Target sequence, a Gp5/type VI secretion system Vgr OB-fold domain-containing protein from Comamonadaceae: MAIPQRNTPAASPVQGSVRVGKILRIDSGGAAIVEIDDQPIPAEIAAHLPWPVPGQRVAVMQDAEEPALVLAAYPLREAAAMSNGQDSGVQSAGVGFDPTTGTLRIHAQRLDLTALGSVEIRCGDSVLRFNAQGSVVLEAQAITQSSIGPYRIEGASIDLN

Starting sequence of the 90-residue minibinder: SSALEEILEEIAKYYVRLGKFKSEEDALAFLNVGLRIALKILKAGRLPSEKEFMALAKKYDPDGVLAGYEEDLKNLYNLMKNQYEFKKAQ

Predicted starting complex, target first:
Amino acid sequence: MAIPQRNTPAASPVQGSVRVGKILRIDSGGAAIVEIDDQPIPAEIAAHLPWPVPGQRVAVMQDAEEPALVLAAYPLREAAAMSNGQDSGVQSAGVGFDPTTGTLRIHAQRLDLTALGSVEIRCGDSVLRFNAQGSVVLEAQAITQSSIGPYRIEGASIDLN
Amino acid sequence: SSALEEILEEIAKYYVRLGKFKSEEDALAFLNVGLRIALKILKAGRLPSEKEFMALAKKYDPDGVLAGYEEDLKNLYNLMKNQYEFKKAQ
Repeated sequence: MAIPQRNTPAASPVQGSVRVGKILRIDSGGAAIVEIDDQPIPAEIAAHLPWPVPGQRVAVMQDAEEPALVLAAYPLREAAAMSNGQDSGVQSAGVGFDPTTGTLRIHAQRLDLTALGSVEIRCGDSVLRFNAQGSVVLEAQAITQSSIGPYRIEGASIDLN
Repeated sequence: SSALEEILEEIAKYYVRLGKFKSEEDALAFLNVGLRIALKILKAGRLPSEKEFMALAKKYDPDGVLAGYEEDLKNLYNLMKNQYEFKKAQ
């Protein structure tokens, strides 16, 4: 089917009202709370959008019989410039900090971590550490490893104490 | 014109200011393709294959405005796939 003009579809794919709101928060399941006219409403996030961050302006479709749906988002750089107060400085697409719980969340297609000397993930006495010389150390009071499918261990030697 | 179209036009201007697209026309085309495919996925309840996605992208861009953006469209597909799989793992 031919469309008579570029970027101008013959019929709108959306029948509900569309309004601009501001993201207040996103829960662990990906559901958002959006502020529209000073009223918080729950909304789902459409699949083509990276999860927005608190403070980001978004277009929300509201239909009386359907959950509200976030359809589009204003880019973070312009949103941060207009709404910027005292932010944590971790306000980019895919990275957010929740000061209520102290939780840092990262959502990305790919997470690429490179350090010249070492990388360390530590929680108390539990540690996963990589060093540039090529060793990996996993230390904890207890370690559990399991898989639904095959579990394979290979090395020149394997020491079990 | 609808409220959605006006909002998308405004968003497109920001993407051009950020250097993401060469023109508002390109930005609008990309935003429209992404939105239409996302709504189709929502109605169907399943993720298309990459091949199906690219066919849909061409269908929703009949004037070929996005011909120079094939890598951006593949990145969009991967975003949709990763988010779909993340939600299913919840």

The site combines a hydrophobic strand surface on the target (Val18, Val20, Leu71, Ala72) with the loops around Pro13, His48 and Pro75. Binder helix 1 runs across the strands to Pro75, helix 2 meets Pro13 and His48, and helix 4 covers target residues 47–51. All structures here are models, and every effect on binding is a prediction drawn from them. Substitutions are in the binder, and each mutant is compared with the parent sequence, meaning the best design so far.

The first mutant is L39A+Q90V. Leu39 in helix 2 packs against target Pro13, while the terminal Gln90 grazes target Gly29. The pair is expected to reduce affinity sharply, and no reliable complex emerges. Alanine is probably too short to cover the proline ring, though either substitution could contribute.

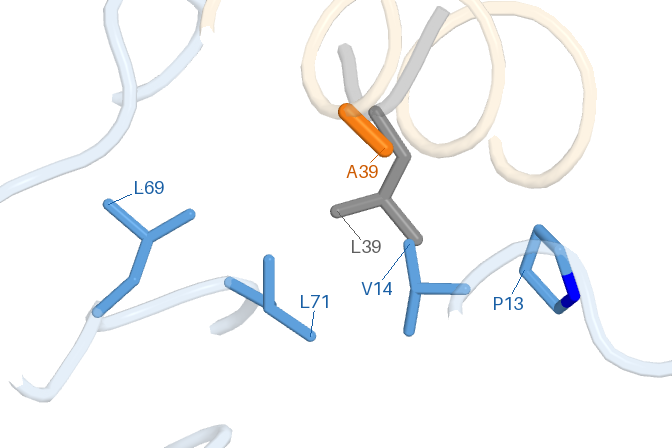
L39A near target Pro13, with the old side chain gray, the new one orange and target residues blue. In every panel, a dashed line is a polar contact in that particular model; some don't hold up in repeat predictions, and the text doesn't count them.

P62V+Q83R changes a loop proline with no steady contact and a helix 4 glutamine that hydrogen-bonds to target Trp51 and the backbone of Ala47 and Leu49. Affinity is expected to rise, and this becomes the parent sequence. Arg83 bonds to the backbone of target Ile45, Ala46 and Leu49 and packs on Ile45, Ala47 and Trp51. Its length and multiple hydrogen-bond donors plausibly suit a loop of exposed carbonyls. Val62 adds a backbone bond to target Asn7, so the credit may be shared.

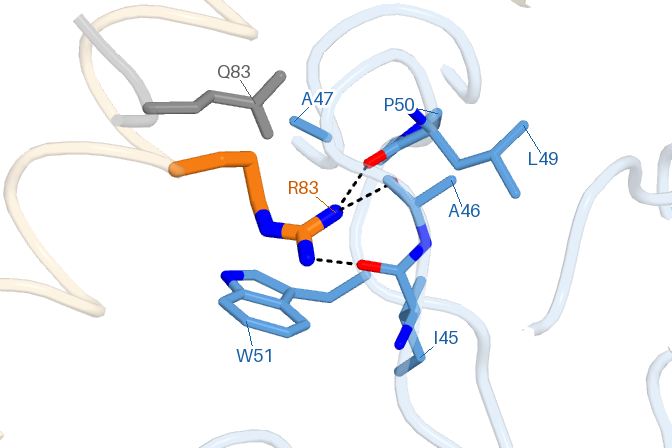
Q83R beside target Ile45, Ala46, Leu49 and Trp51.

In A3E+K20N+F86R, Ala3 brushes target Val18, Lys20 has no lasting partner, and Phe86 rests on target Gly29 and Trp51. A large loss of affinity is expected, with no dependable pose. Replacing the aromatic ring beside the tryptophan with a charge is one likely cause.

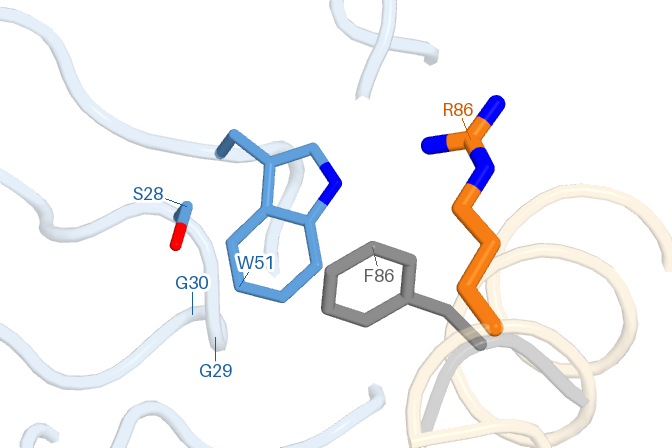
F86R laid onto the parent pose, near target Gly29 and Trp51.

E5T+R17Q+Q90V alters two helix 1 residues without steady contacts, plus Gln90 at the edge of target Ser28 and Gly29. Expected affinity is essentially unchanged, and the parent stays. Val90 packs on Gly29, while Thr5 and Gln17 remain unengaged. This tolerance of Q90V points to L39A as the problem in the first mutant.

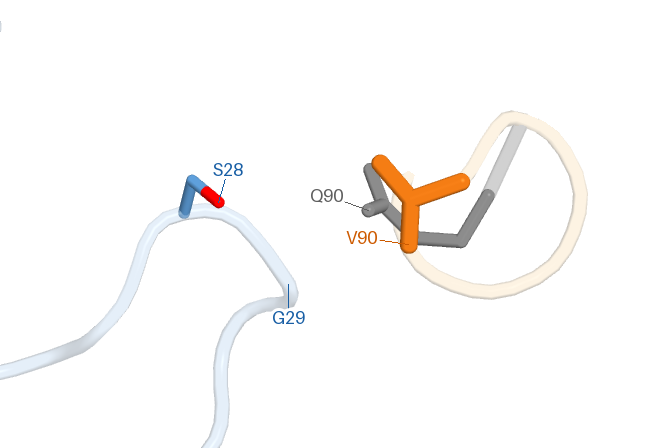
Q90V beside target Ser28 and Gly29.

E10L+M80Y+R83V replaces Glu10, which hydrogen-bonds to target Tyr74, Met80, which lies on target His48, and the backbone-binding Arg83. This is expected to reduce affinity greatly, and the binder finds no convincing placement. Neither leucine nor valine can make side-chain hydrogen bonds, and tyrosine may crowd His48.

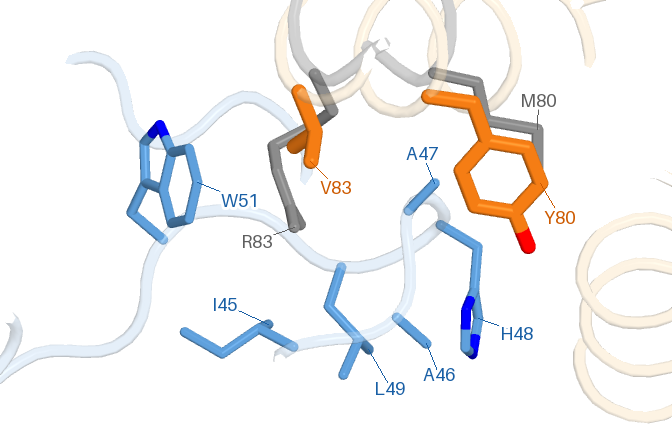
R83V and M80Y laid onto the parent pose, along target residues 45–49.

A3V+L18N+R83V involves Ala3 near target Val18, Leu18 on target Pro75, and Arg83 on the target's 45–51 loop. Expected affinity falls steeply, without a trustworthy model of the complex. R83V recurs as a suspect, but polar asparagine may also be a poor partner for proline.

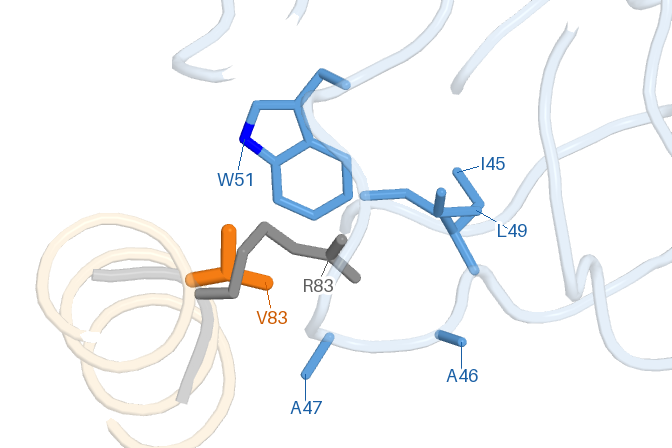
R83V laid onto the parent pose, near target Ile45, Ala46 and Leu49.

With E25R+G34D+D63V, the old residues contribute little directly: Glu25 has no stable contact, Gly34 skims target His48, and Asp63 skims target Arg6 and Asn7. The mutant is expected to reduce affinity severely and yields no reliable pose. Lost contacts hardly explain this, though aspartate may not fit the space at position 34.

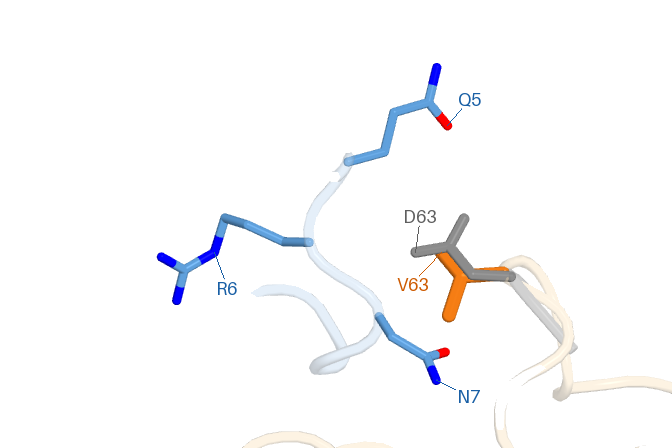
D63V laid onto the parent pose, near target Arg6 and Asn7.

R17Q+R83L pairs the unengaged Arg17 with Arg83, holder of three backbone partners in the target. Lower affinity is expected. Leu83 only grazes the loop, the binder shifts, and its Phe86 and Lys87 lose target Gly29. Because R17Q was tolerated earlier, the missing arginine hydrogen bonds are the likely cause.

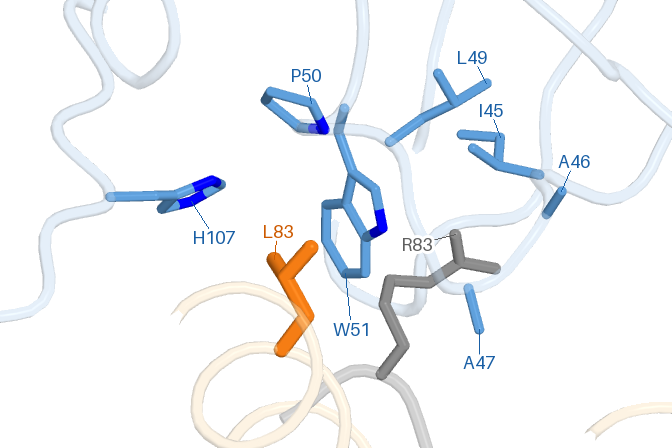
R83L beside target Ala47, Leu49, Pro50 and Trp51.

I11Y+L18V changes two helix 1 residues: Ile11 sits on target Ala72, Ala73 and Tyr74, and Leu18 on Pro75. Together they are expected to reduce affinity substantially. Tyr11 moves toward Pro75, Val18 loses contact, and in the shifted pose binder Glu10 no longer bonds to Tyr74. Tyrosine may be too bulky at 11, and valine too short at 18.

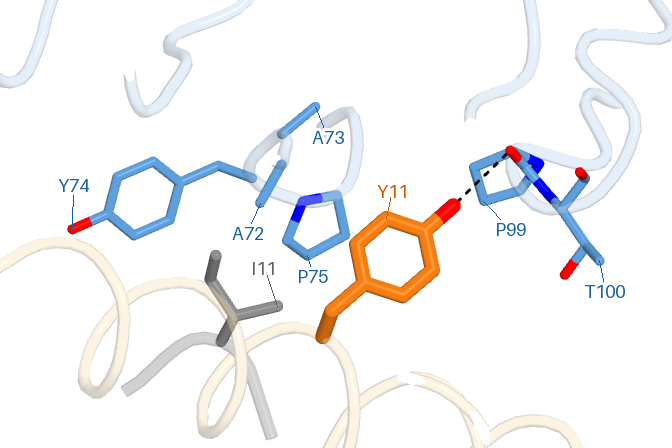
I11Y beside target Ala72, Ala73, Tyr74 and Pro75.

In L4Y+L18Y+V62F, Leu4 packs on target Val18 and Leu71, Leu18 on target Pro75, and the Val62 backbone bonds to target Asn7. The combination is expected to enhance affinity and becomes the parent sequence. Tyr4 also reaches target Val14, Tyr18 extends to Leu76 and Arg77, and Phe62 trades the Asn7 bond for packing on Pro9. Binder Tyr14 gains a hydrogen bond to target Arg57. The larger rings probably cover more surface, although no single one can be credited.

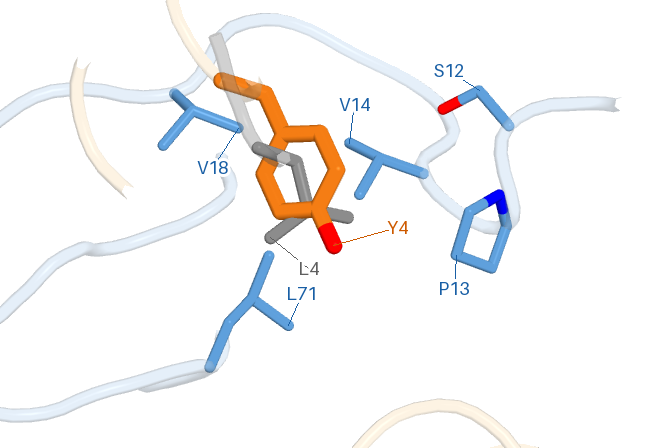
L4Y beside target Val14, Val18 and Leu71.

I7Y+Y14E+F62A acts on Ile7, which lies across target residues 18–20, Tyr14, which engages target Arg57, Tyr74 and Pro75, and Phe62 on target Pro9. The expected result is reduced affinity. Tyr7 keeps the same partners and Ala62 has none. Glu14 forms a salt bridge with target Arg77 but loses Arg57 and Tyr74, suggesting that the charge pair does not repay the lost aromatic contacts.

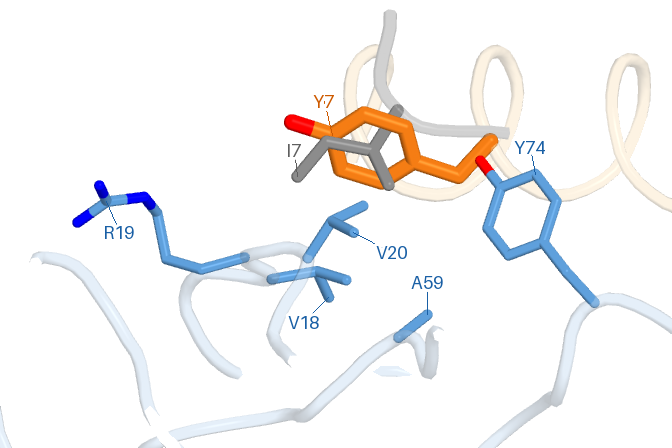
I7Y beside target Val18, Arg19 and Val20.

I11A+Y18I+F86R replaces Ile11 on target residues 72–74, Tyr18 on 75–77, and Phe86 on Gly29, Gly30 and Trp51. Affinity is expected to drop markedly, and no credible pose is found. Three packing sites change at once, so the cause cannot be narrowed down.

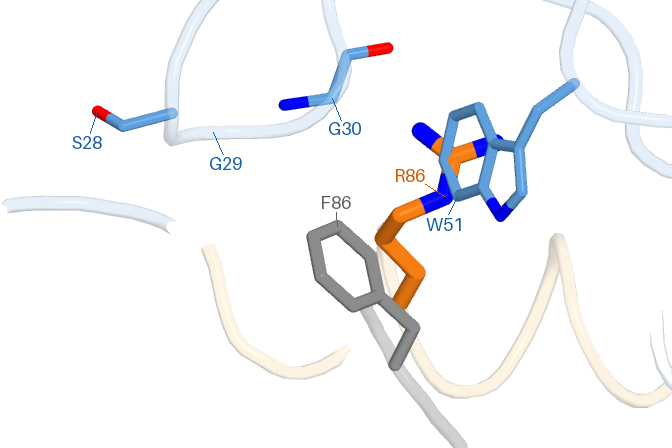
F86R laid onto the parent pose, near target Gly29, Gly30 and Trp51.

In K20Y+F62Y+N82H, Lys20 now touches target Pro75 and pairs with Glu78, Phe62 covers target Pro9, and Asn82 brushes target Thr100. No real change in affinity is expected, so the parent is kept. Tyr20 packs on target Pro75 and Pro99 and bonds to the Leu76 backbone, perhaps offsetting the lost salt bridge. Tyr62 retains Pro9, and His82 makes no steady contact.

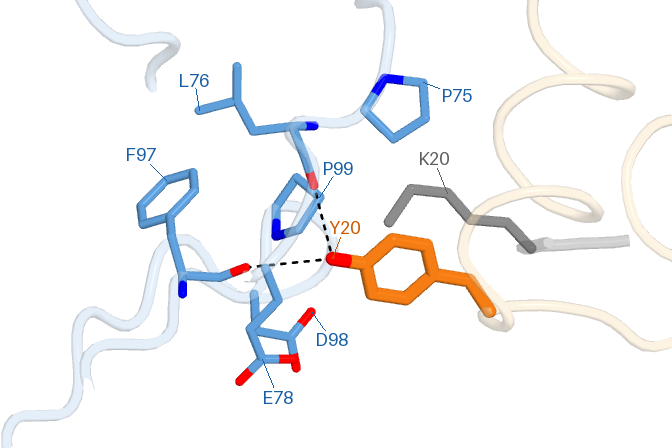
K20Y near target Pro75, Leu76, Glu78 and Pro99.

Y14G+R83T+F86Q takes Tyr14 from target Arg57, Tyr74 and Pro75, and both Arg83 and Phe86 from around target Trp51. It is expected to reduce affinity heavily, leaving the pose undetermined. Glycine offers no side chain and may destabilize helix 1, while threonine is probably too short to replace arginine's bonds.

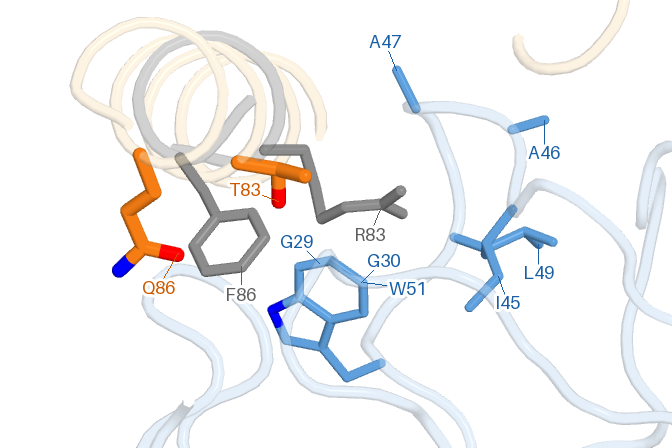
R83T and F86Q laid onto the parent pose, near target Gly29, Ile45 and Trp51.

I7V+Y18E+K20R changes Ile7 on target residues 18–20, Tyr18 on 75–77, and Lys20 beside target Pro75 and Glu78. Expected affinity declines. Val7 keeps only target Val20, Glu18 keeps only Pro75, and Arg20 holds no partner despite its charge. Thinner coverage along helix 1 is the likely reason.

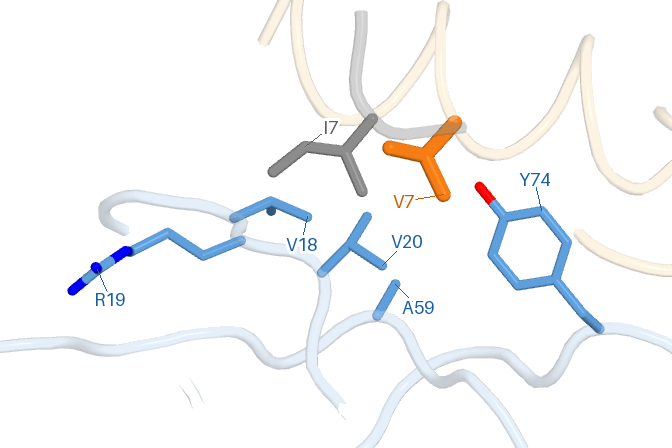
I7V beside target Val18, Arg19 and Val20.

In G34A+L39A+L76F, Gly34 borders target His48, Leu76 packs against it, and Leu39 covers target Pro13. A major reduction in affinity is expected, with no well-defined complex. L39A is again implicated, though added bulk on both sides of His48 could also interfere.

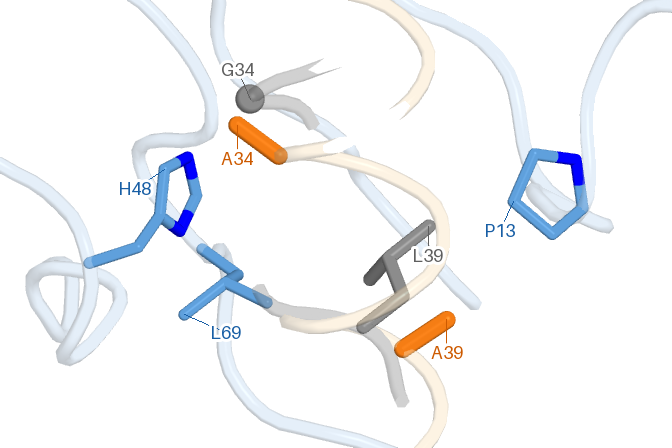
L39A and G34A laid onto the parent pose, near target Pro13 and His48.

L8S+K20V+F62V replaces Leu8, which grazes target Ala72, Lys20 at target Pro75 and Glu78, and Phe62 on target Pro9. Affinity is expected to hold steady, and the parent remains. Ser8 and Val62 make no lasting contacts, while Val20 touches target Ala80. The salt bridge and Pro9 contact look dispensable, hinting that Tyr4 and Tyr18 supplied more of the earlier gain.

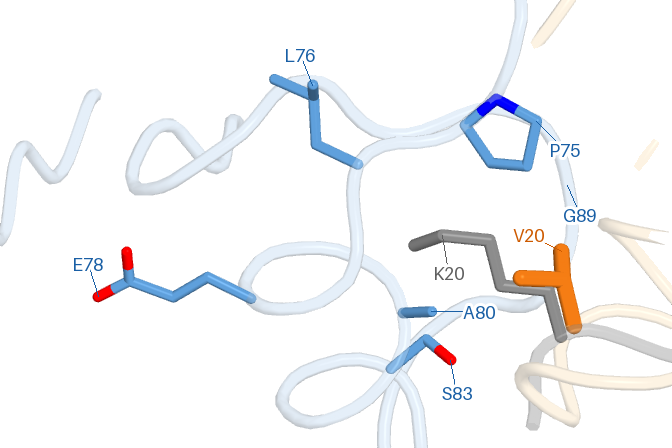
K20V near target Pro75, Glu78 and Ala80.

R36V+M80N changes Arg36, which bonds to the backbone of target Ala11 and packs on Pro13, and Met80 on target His48. These substitutions are expected to reduce affinity strongly. Val36 loses contact, Asn80 bonds to the backbone of target Ala47, and the binder shifts, with its Leu35 leaving His48. One new hydrogen bond apparently cannot make up for the disturbed packing.

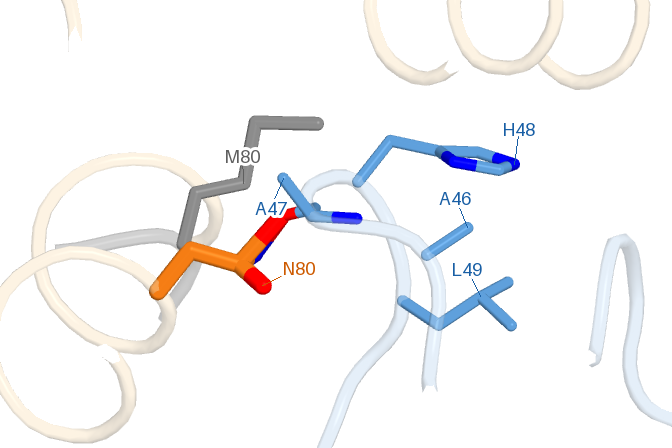
M80N near target Ala47 and His48, with the old binder laid onto the new pose.

The best design carries L4Y+L18Y+P62F+Q83R. It has a confidently modeled interface and is expected to enhance affinity over the start.

Final sequence: SSAYEEILEEIAKYYVRYGKFKSEEDALAFLNVGLRIALKILKAGRLPSEKEFMALAKKYDFDGVLAGYEEDLKNLYNLMKNRYEFKKAQ

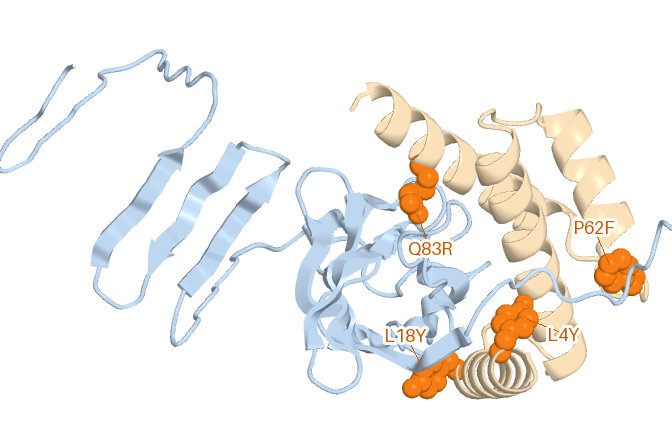
The final complex, with the target pale blue, the binder pale orange and substituted side chains as orange spheres.

Against this target, the predictions favor broad packing along binder helix 1: tyrosines at 4, 14 and 18, isoleucines at 7 and 11, and Glu10 bonding to target Tyr74. Helix 4 appears to need a long hydrogen-bond donor at 83, with arginine the best tried, and an aromatic ring at 86 beside target Trp51. They also favor keeping Arg36 and Leu39 on target Pro13, and Leu35, Leu76 and Met80 around target His48. Binder positions 5, 8, 17, 20, 62, 82 and 90 look more permissive.

The predictions argue against short or purely hydrophobic residues at 83, polar ones at 86, smaller ones at 14, 18 and 39, and extra bulk at 11 or around target His48. Since substitutions were tested in groups, these preferences for individual positions remain inferences.